A tryptophan, set in a helix among aromatic, aliphatic and charged neighbours, was the most distinctive residue of the site addressed here. The target was RimI from Eubacteriales, the acetylase of ribosomal protein S18, and the starting design was a 74-residue minibinder. All structures and effects on binding described below were computed, not measured.

Target sequence: MDFQVIRATREFAFDMGYVHSCSWQEAYTGIIPDEIIKTFTPENRAKIFLDVLENPLEEYYLFKVDDRPAGIASLAKSHEKNMPNYIGEIYSIYFHPDFWGTEVTQKGFQFCINRLKDLGFSEITIWVLNDNLRAKRFYERNGFKLDGNSKEIEIGVKLLEVRYSKRIL

Starting design: MKEYYEELAAAGAVSDEVKEAIEELREENKGGSFRIYFGNDLYLLTVDEDGEIKAFYWDPDRYYNEELEVERVR

In the starting model, the binder's first helix lay against target Ile36 and Thr39, while its strands covered the target helix carrying Arg45, Ile48 and Asp51. The loop after the third strand placed binder Pro60 against the tryptophan, target Trp24. Each round altered the best design so far, called the incumbent.

## Round 1: Trp58Tyr

Trp58Tyr gave a better predicted binder, which became the incumbent. On the third strand, the tryptophan had touched target Ile36, Phe40 and Ile155, with a backbone hydrogen bond to target Arg45. The tyrosine kept only the Phe40 contact in this model. A smaller aromatic ring may have fitted more easily, but the contacts alone did not explain the gain.

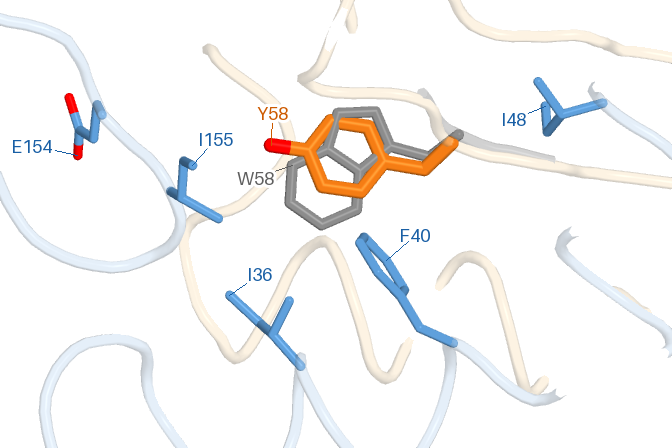
Trp58Tyr, with the old side chain in gray, the new one in orange, and target residues including Ile36, Phe40 and Ile155 in blue. Throughout, dashed lines are the polar contacts of just the one model drawn; the description keeps to bonds found in a majority of the models.

## Round 2: Asn40Phe

With Asn40Phe, the design was a poorer predicted binder, and the change was dropped. The loop asparagine had grazed target Lys151, Ile153 and Glu161, whereas phenylalanine rested against Lys151 and Ile153. Closer packing did not help, perhaps because a large nonpolar ring was ill suited to this partly charged surface.

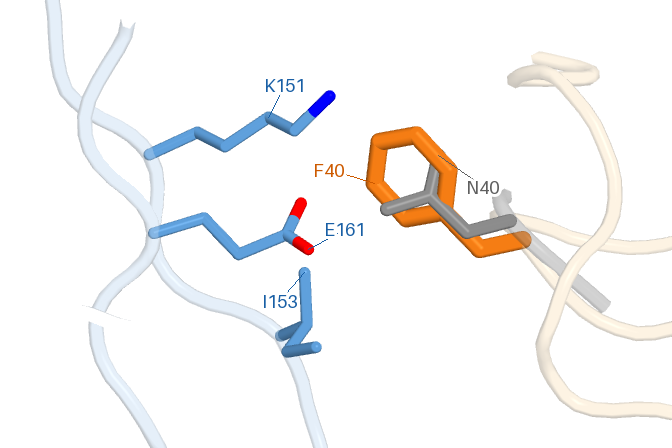
Asn40Phe beside target Lys151, Ile153 and Glu161.

## Round 3: Tyr58Trp + Asp61Glu + Asn65Thr

Tyr58Trp + Asp61Glu + Asn65Thr produced a far poorer predicted binder and was discarded. Binder Tyr58 had touched target Phe40, binder Asp61 had hydrogen-bonded to target Tyr94, and binder Asn65 had lacked a steady partner. The variant could not be placed reliably on the target, and no single change could be blamed.

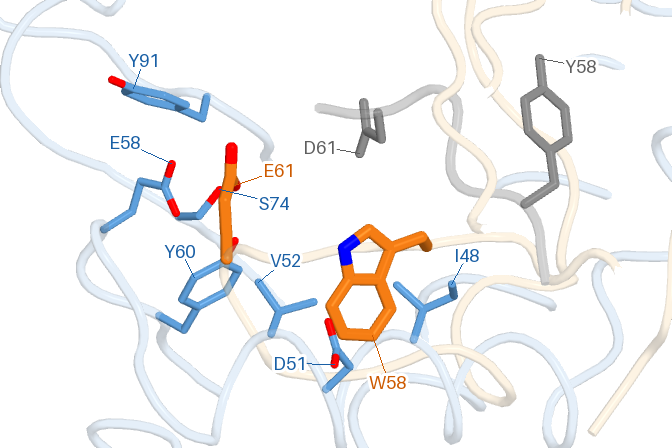
Asp61Glu and Tyr58Trp overlaid on the incumbent's pose, with target Ile48, Asp51, Tyr60 and Tyr91.

## Round 4: Ala13Gly + Tyr58Lys + Asn65His

The variant Ala13Gly + Tyr58Lys + Asn65His was a much poorer predicted binder, so the incumbent stayed. No dependable binding mode emerged. Glycine removed a loop methyl group beside target Ile36, and lysine put a charge where a ring had met target Phe40. Either could have spoiled this hydrophobic patch, although none of the changes was tested alone.

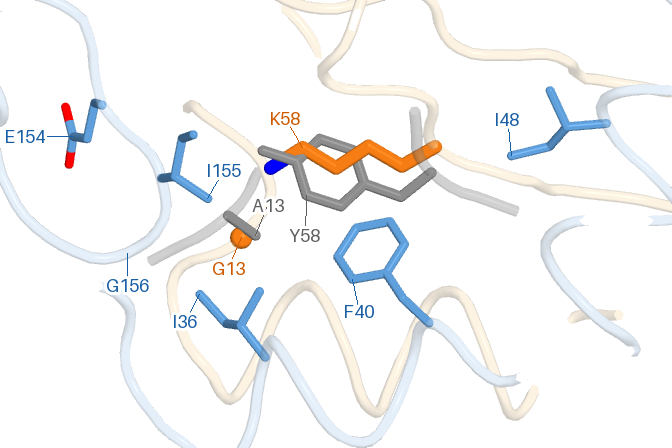
Tyr58Lys and Ala13Gly near target Ile36, Phe40 and Ile155.

## Round 5: Asp61Glu

On its own, Asp61Glu made a better predicted binder and was carried forward. The loop aspartate had packed against and hydrogen-bonded to target Tyr94. Glutamate preserved this, added hydrogen bonds to target His20 and Trp24, and lay against the Trp24 ring. Its extra methylene probably let the same charge reach more distant donors. This change had also been part of round 3, showing how a combination can conceal a useful member.

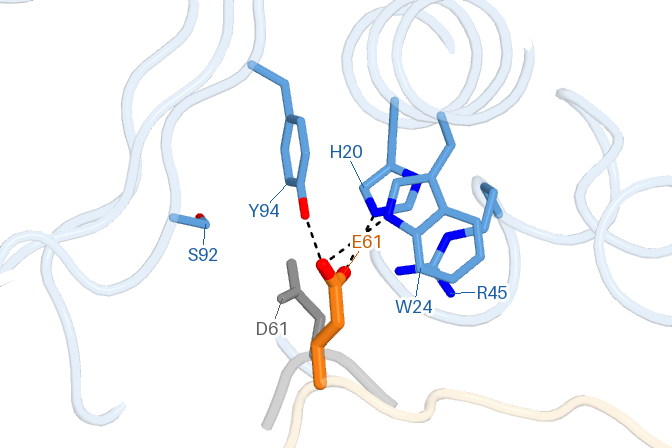
Asp61Glu among target His20, Trp24, Arg45 and Tyr94.

## Round 6: Tyr4Asn + Ala10Lys + Asp41Ser

Tyr4Asn + Ala10Lys + Asp41Ser yielded a better predicted binder, and all three changes entered the incumbent. In the binder's first helix, position 4 stayed marginal and position 10 still had no steady contact. On its second strand, position 41 lost a glancing contact with target Glu154.

Elsewhere, binder Arg35 gained a salt bridge to target Glu54, and binder Asn40 a hydrogen bond to the backbone of target Glu154. Removing an aspartate near that glutamate may have eased repulsion, but the credit could not be divided.

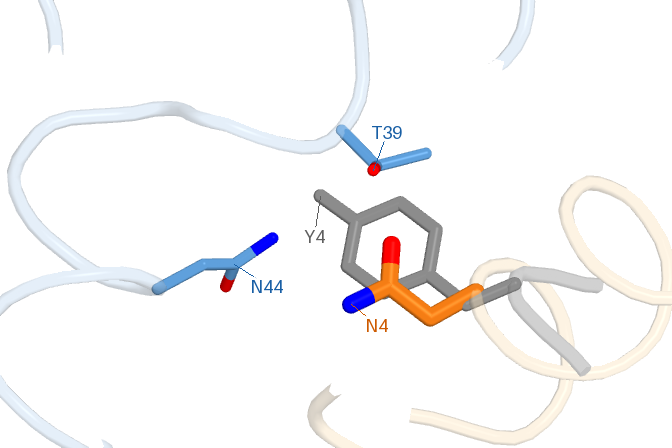
Tyr4Asn beside target Thr39 and Asn44.

## Round 7: Ala11Leu + Tyr57Glu + Glu61Lys

Combining Ala11Leu + Tyr57Glu + Glu61Lys left a far poorer predicted binder, which was set aside. Its position on the target was uncertain. In the incumbent, Ala11 had touched target Ile36, Tyr57 had lain across target Asn44, Lys47 and Ile48, and Glu61 had hydrogen-bonded to target His20 and Tyr94. Losing the broad ring at 57 and reversing the charge at 61 were both plausible causes.

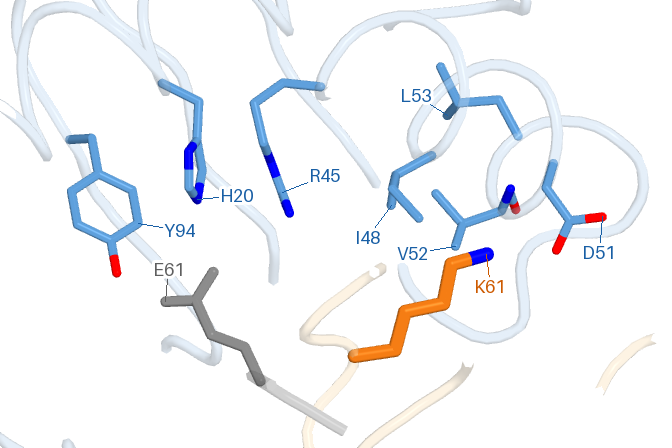
Glu61Lys overlaid on the incumbent's pose, with target His20, Arg45 and Tyr94.

## Round 8: Ala11Leu + Asn40Asp + Tyr63Phe

After Ala11Leu + Asn40Asp + Tyr63Phe, the design was a much poorer predicted binder and was not kept. Binder Leu11 reached target Glu35 as well as Ile36, but binder Leu8 and Ala13 lost Ile36. Binder Tyr58 also lost its backbone hydrogen bond to target Arg45, which the incumbent had recovered.

Binder Asp40 lacked the asparagine's bond to the target Glu154 backbone, while binder Phe63 still met target His79 and Tyr91. The bulkier leucine may have wedged the helix away, and aspartate, unlike asparagine, cannot donate a side-chain hydrogen bond.

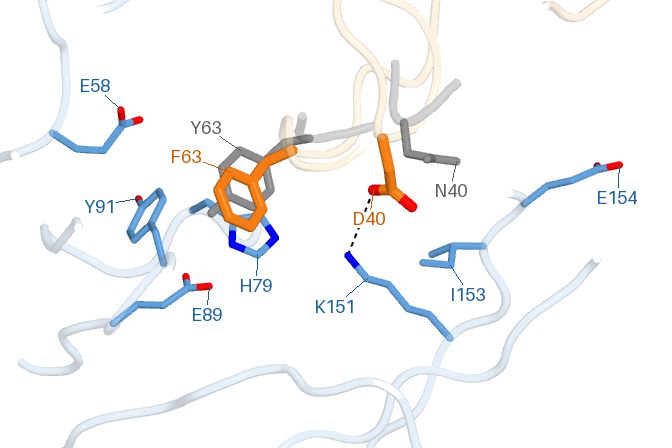
Tyr63Phe and Asn40Asp with target His79, Tyr91, Lys151, Ile153 and Glu154.

## Round 9: Lys2Asn + Glu7Lys + Asn29Lys

Lys2Asn + Glu7Lys + Asn29Lys proved a far poorer predicted binder, leaving the incumbent in place. Of the original residues, only binder Glu7 had even brushed the target, at Thr39, and none of the replacements made steady contact. The binder nevertheless adopted a different pose, for reasons the local contacts did not reveal.

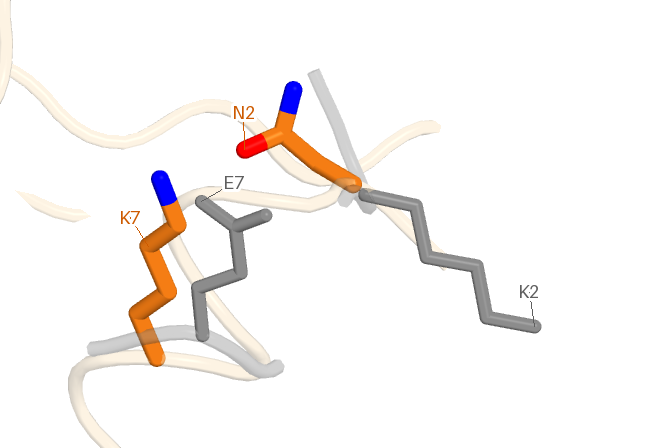
Glu7Lys and Lys2Asn, with the incumbent overlaid on the variant's pose and no target residue near enough to draw.

## Round 10: Leu44Lys

The single change Leu44Lys gave a much poorer predicted binder and was rejected. On the second strand, leucine had packed against target Ile48 and Asp51. Lysine formed a salt bridge with Asp51 but gave up Ile48, and the pose shifted. Binder Arg35 lost its packing on target Asp51 and its bridge to Glu54, while binder Tyr57 left target Asn44. The new ion pair apparently could not replace the hydrophobic contact that helped seat the sheet.

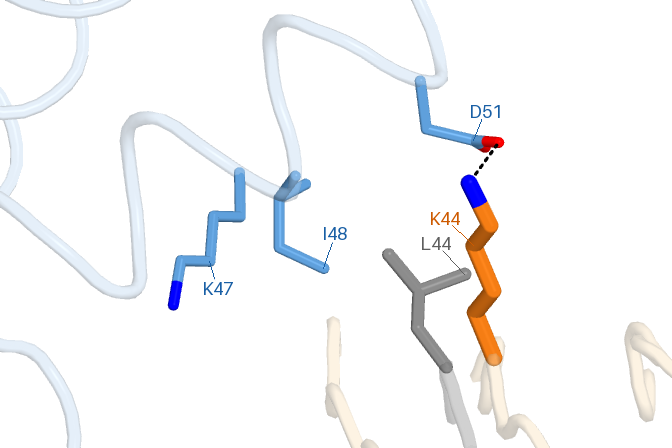
Leu44Lys facing target Lys47, Ile48 and Asp51.

## Round 11: Ala11Val + Arg35Met + Glu61Met

From Ala11Val + Arg35Met + Glu61Met came a far poorer predicted binder, and the incumbent stood. The variant had no trustworthy placement. Methionine could reproduce neither the salt bridges from binder Arg35 to target Asp51 and Glu54 nor the hydrogen bonds of binder Glu61, and valine added bulk beside target Ile36. Any of these might have contributed.

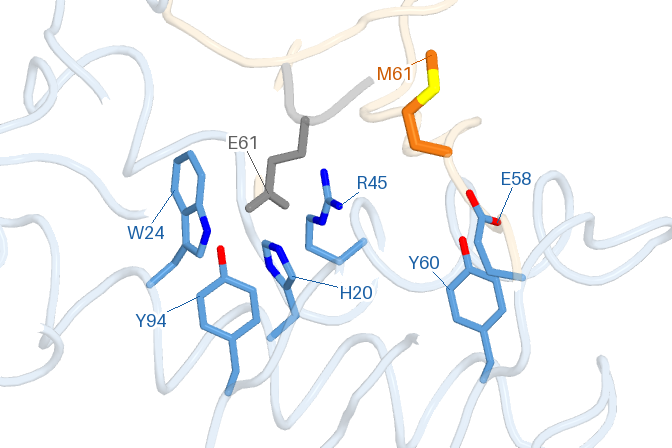
Glu61Met overlaid on the incumbent's pose, with target His20, Trp24 and Tyr94.

## Round 12: Leu42Val

Leu42Val was a comparable predicted binder and was not adopted. The second-strand leucine had only skimmed target Asp51, and the shorter valine made no steady contact. Binder Asn40 gained packing on target Ile153, while binder Leu8 lost target Ile36. Position 42 seemed peripheral enough to tolerate this trimming.

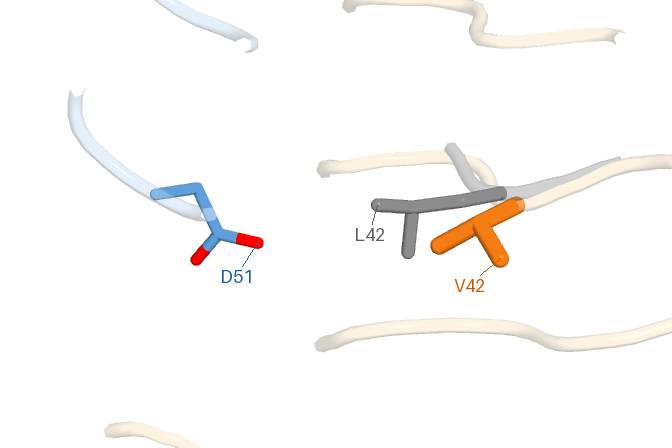
Leu42Val near target Asp51.

## Round 13: Asn40Leu + Leu42His + Glu61Lys

Asn40Leu + Leu42His + Glu61Lys resulted in a much poorer predicted binder and went no further. The complex could not be modelled with confidence. The changes removed the amide that had bonded to the target Glu154 backbone and the carboxylate that had engaged target His20 and Tyr94. Those losses offered a likely explanation, although the histidine's share remained unknown.

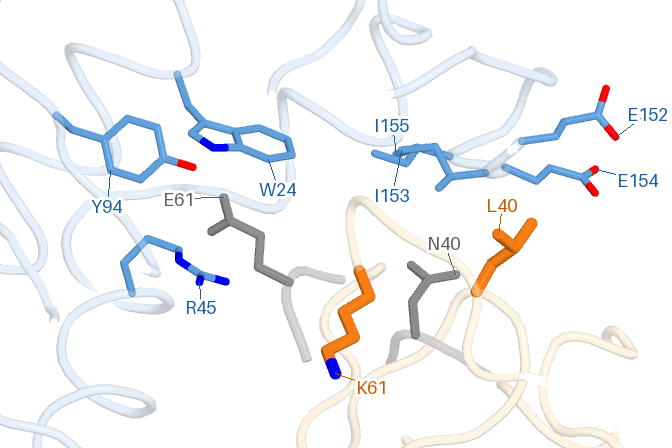
Glu61Lys and Asn40Leu with target Trp24, Tyr94, Ile153 and Glu154.

## Round 14: Pro60Lys

Introducing Pro60Lys made the design a far poorer predicted binder, so proline was retained. Its ring had nestled against target Trp24, Phe40 and Ile155, whereas the lysine variant found no convincing pose. A long, charged side chain was probably unsuited to this hydrophobic cluster. Proline's rigidity may also have held its binder neighbours, Asp59 and Glu61, in position.

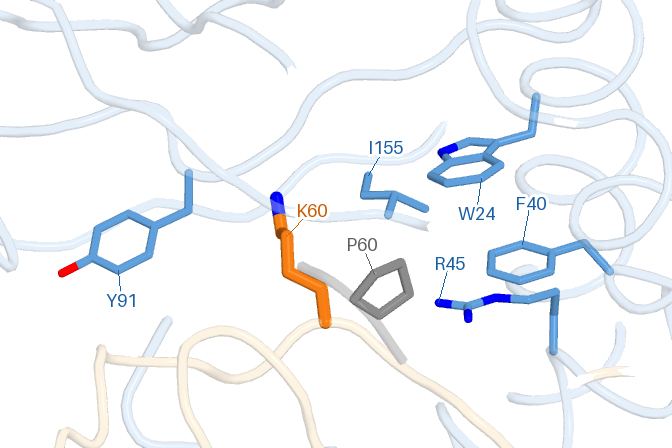
Pro60Lys overlaid on the incumbent's pose, with target Trp24, Phe40 and Ile155.

## Round 15: Tyr63Phe

With Tyr63Phe, the variant was about as good a predicted binder as the incumbent, which remained. Either ring packed from the binder's loop against target His79 and Tyr91, although binder Leu8 lost target Ile36 in the variant. The hydroxyl thus seemed dispensable, suggesting that the loss in round 8 arose from the other changes or from their combination.

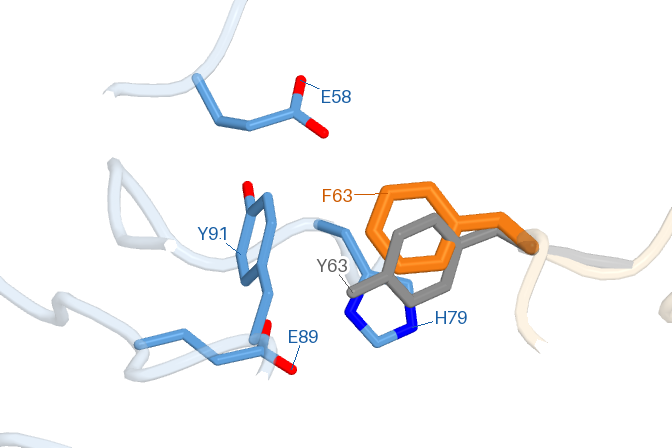
Tyr63Phe among target Glu58, His79, Glu89 and Tyr91.

## The design and its interface

The best design overall came from round 6 and carried Tyr4Asn + Ala10Lys + Asp41Ser + Trp58Tyr + Asp61Glu. It was a far better predicted binder than the starting design, with a confidently modelled interface.

Final design: MKENYEELAKAGAVSDEVKEAIEELREENKGGSFRIYFGNSLYLLTVDEDGEIKAFYYDPERYYNEELEVERVR

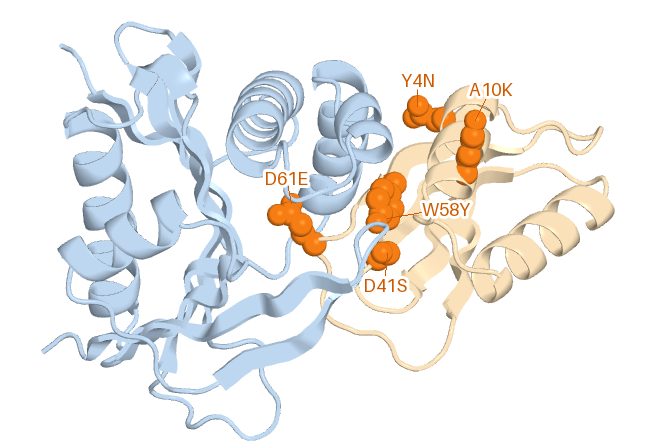
The whole final complex, with the target in pale blue, the binder in pale orange and the side chains that differ from the start as orange spheres.

The predictions favored an interface centred on the binder's third strand and following loop: Tyr57 across target Asn44, Lys47 and Ile48, tyrosine at 58 against target Ile36 and Phe40, and Asp59 paired with target Arg45. Proline at 60 suited the cluster around target Trp24, glutamate at 61 reached target His20 and Tyr94, and either tyrosine or phenylalanine served at 63. Around this core, the favored binder had hydrophobic Leu44 on target Ile48, positive Arg35 at target Asp51 and Glu54, the Asn40 amide at the target Glu154 backbone, and Leu8 with small Ala11 and Ala13 around target Ile36.

Single changes argued against lysine at binder positions 44 and 60 and phenylalanine at 40. Bulk at 11, loss of the ring at 57 or 58, and loss of the original charge at 35 or 61 were disfavored less certainly, having been tried only in combinations.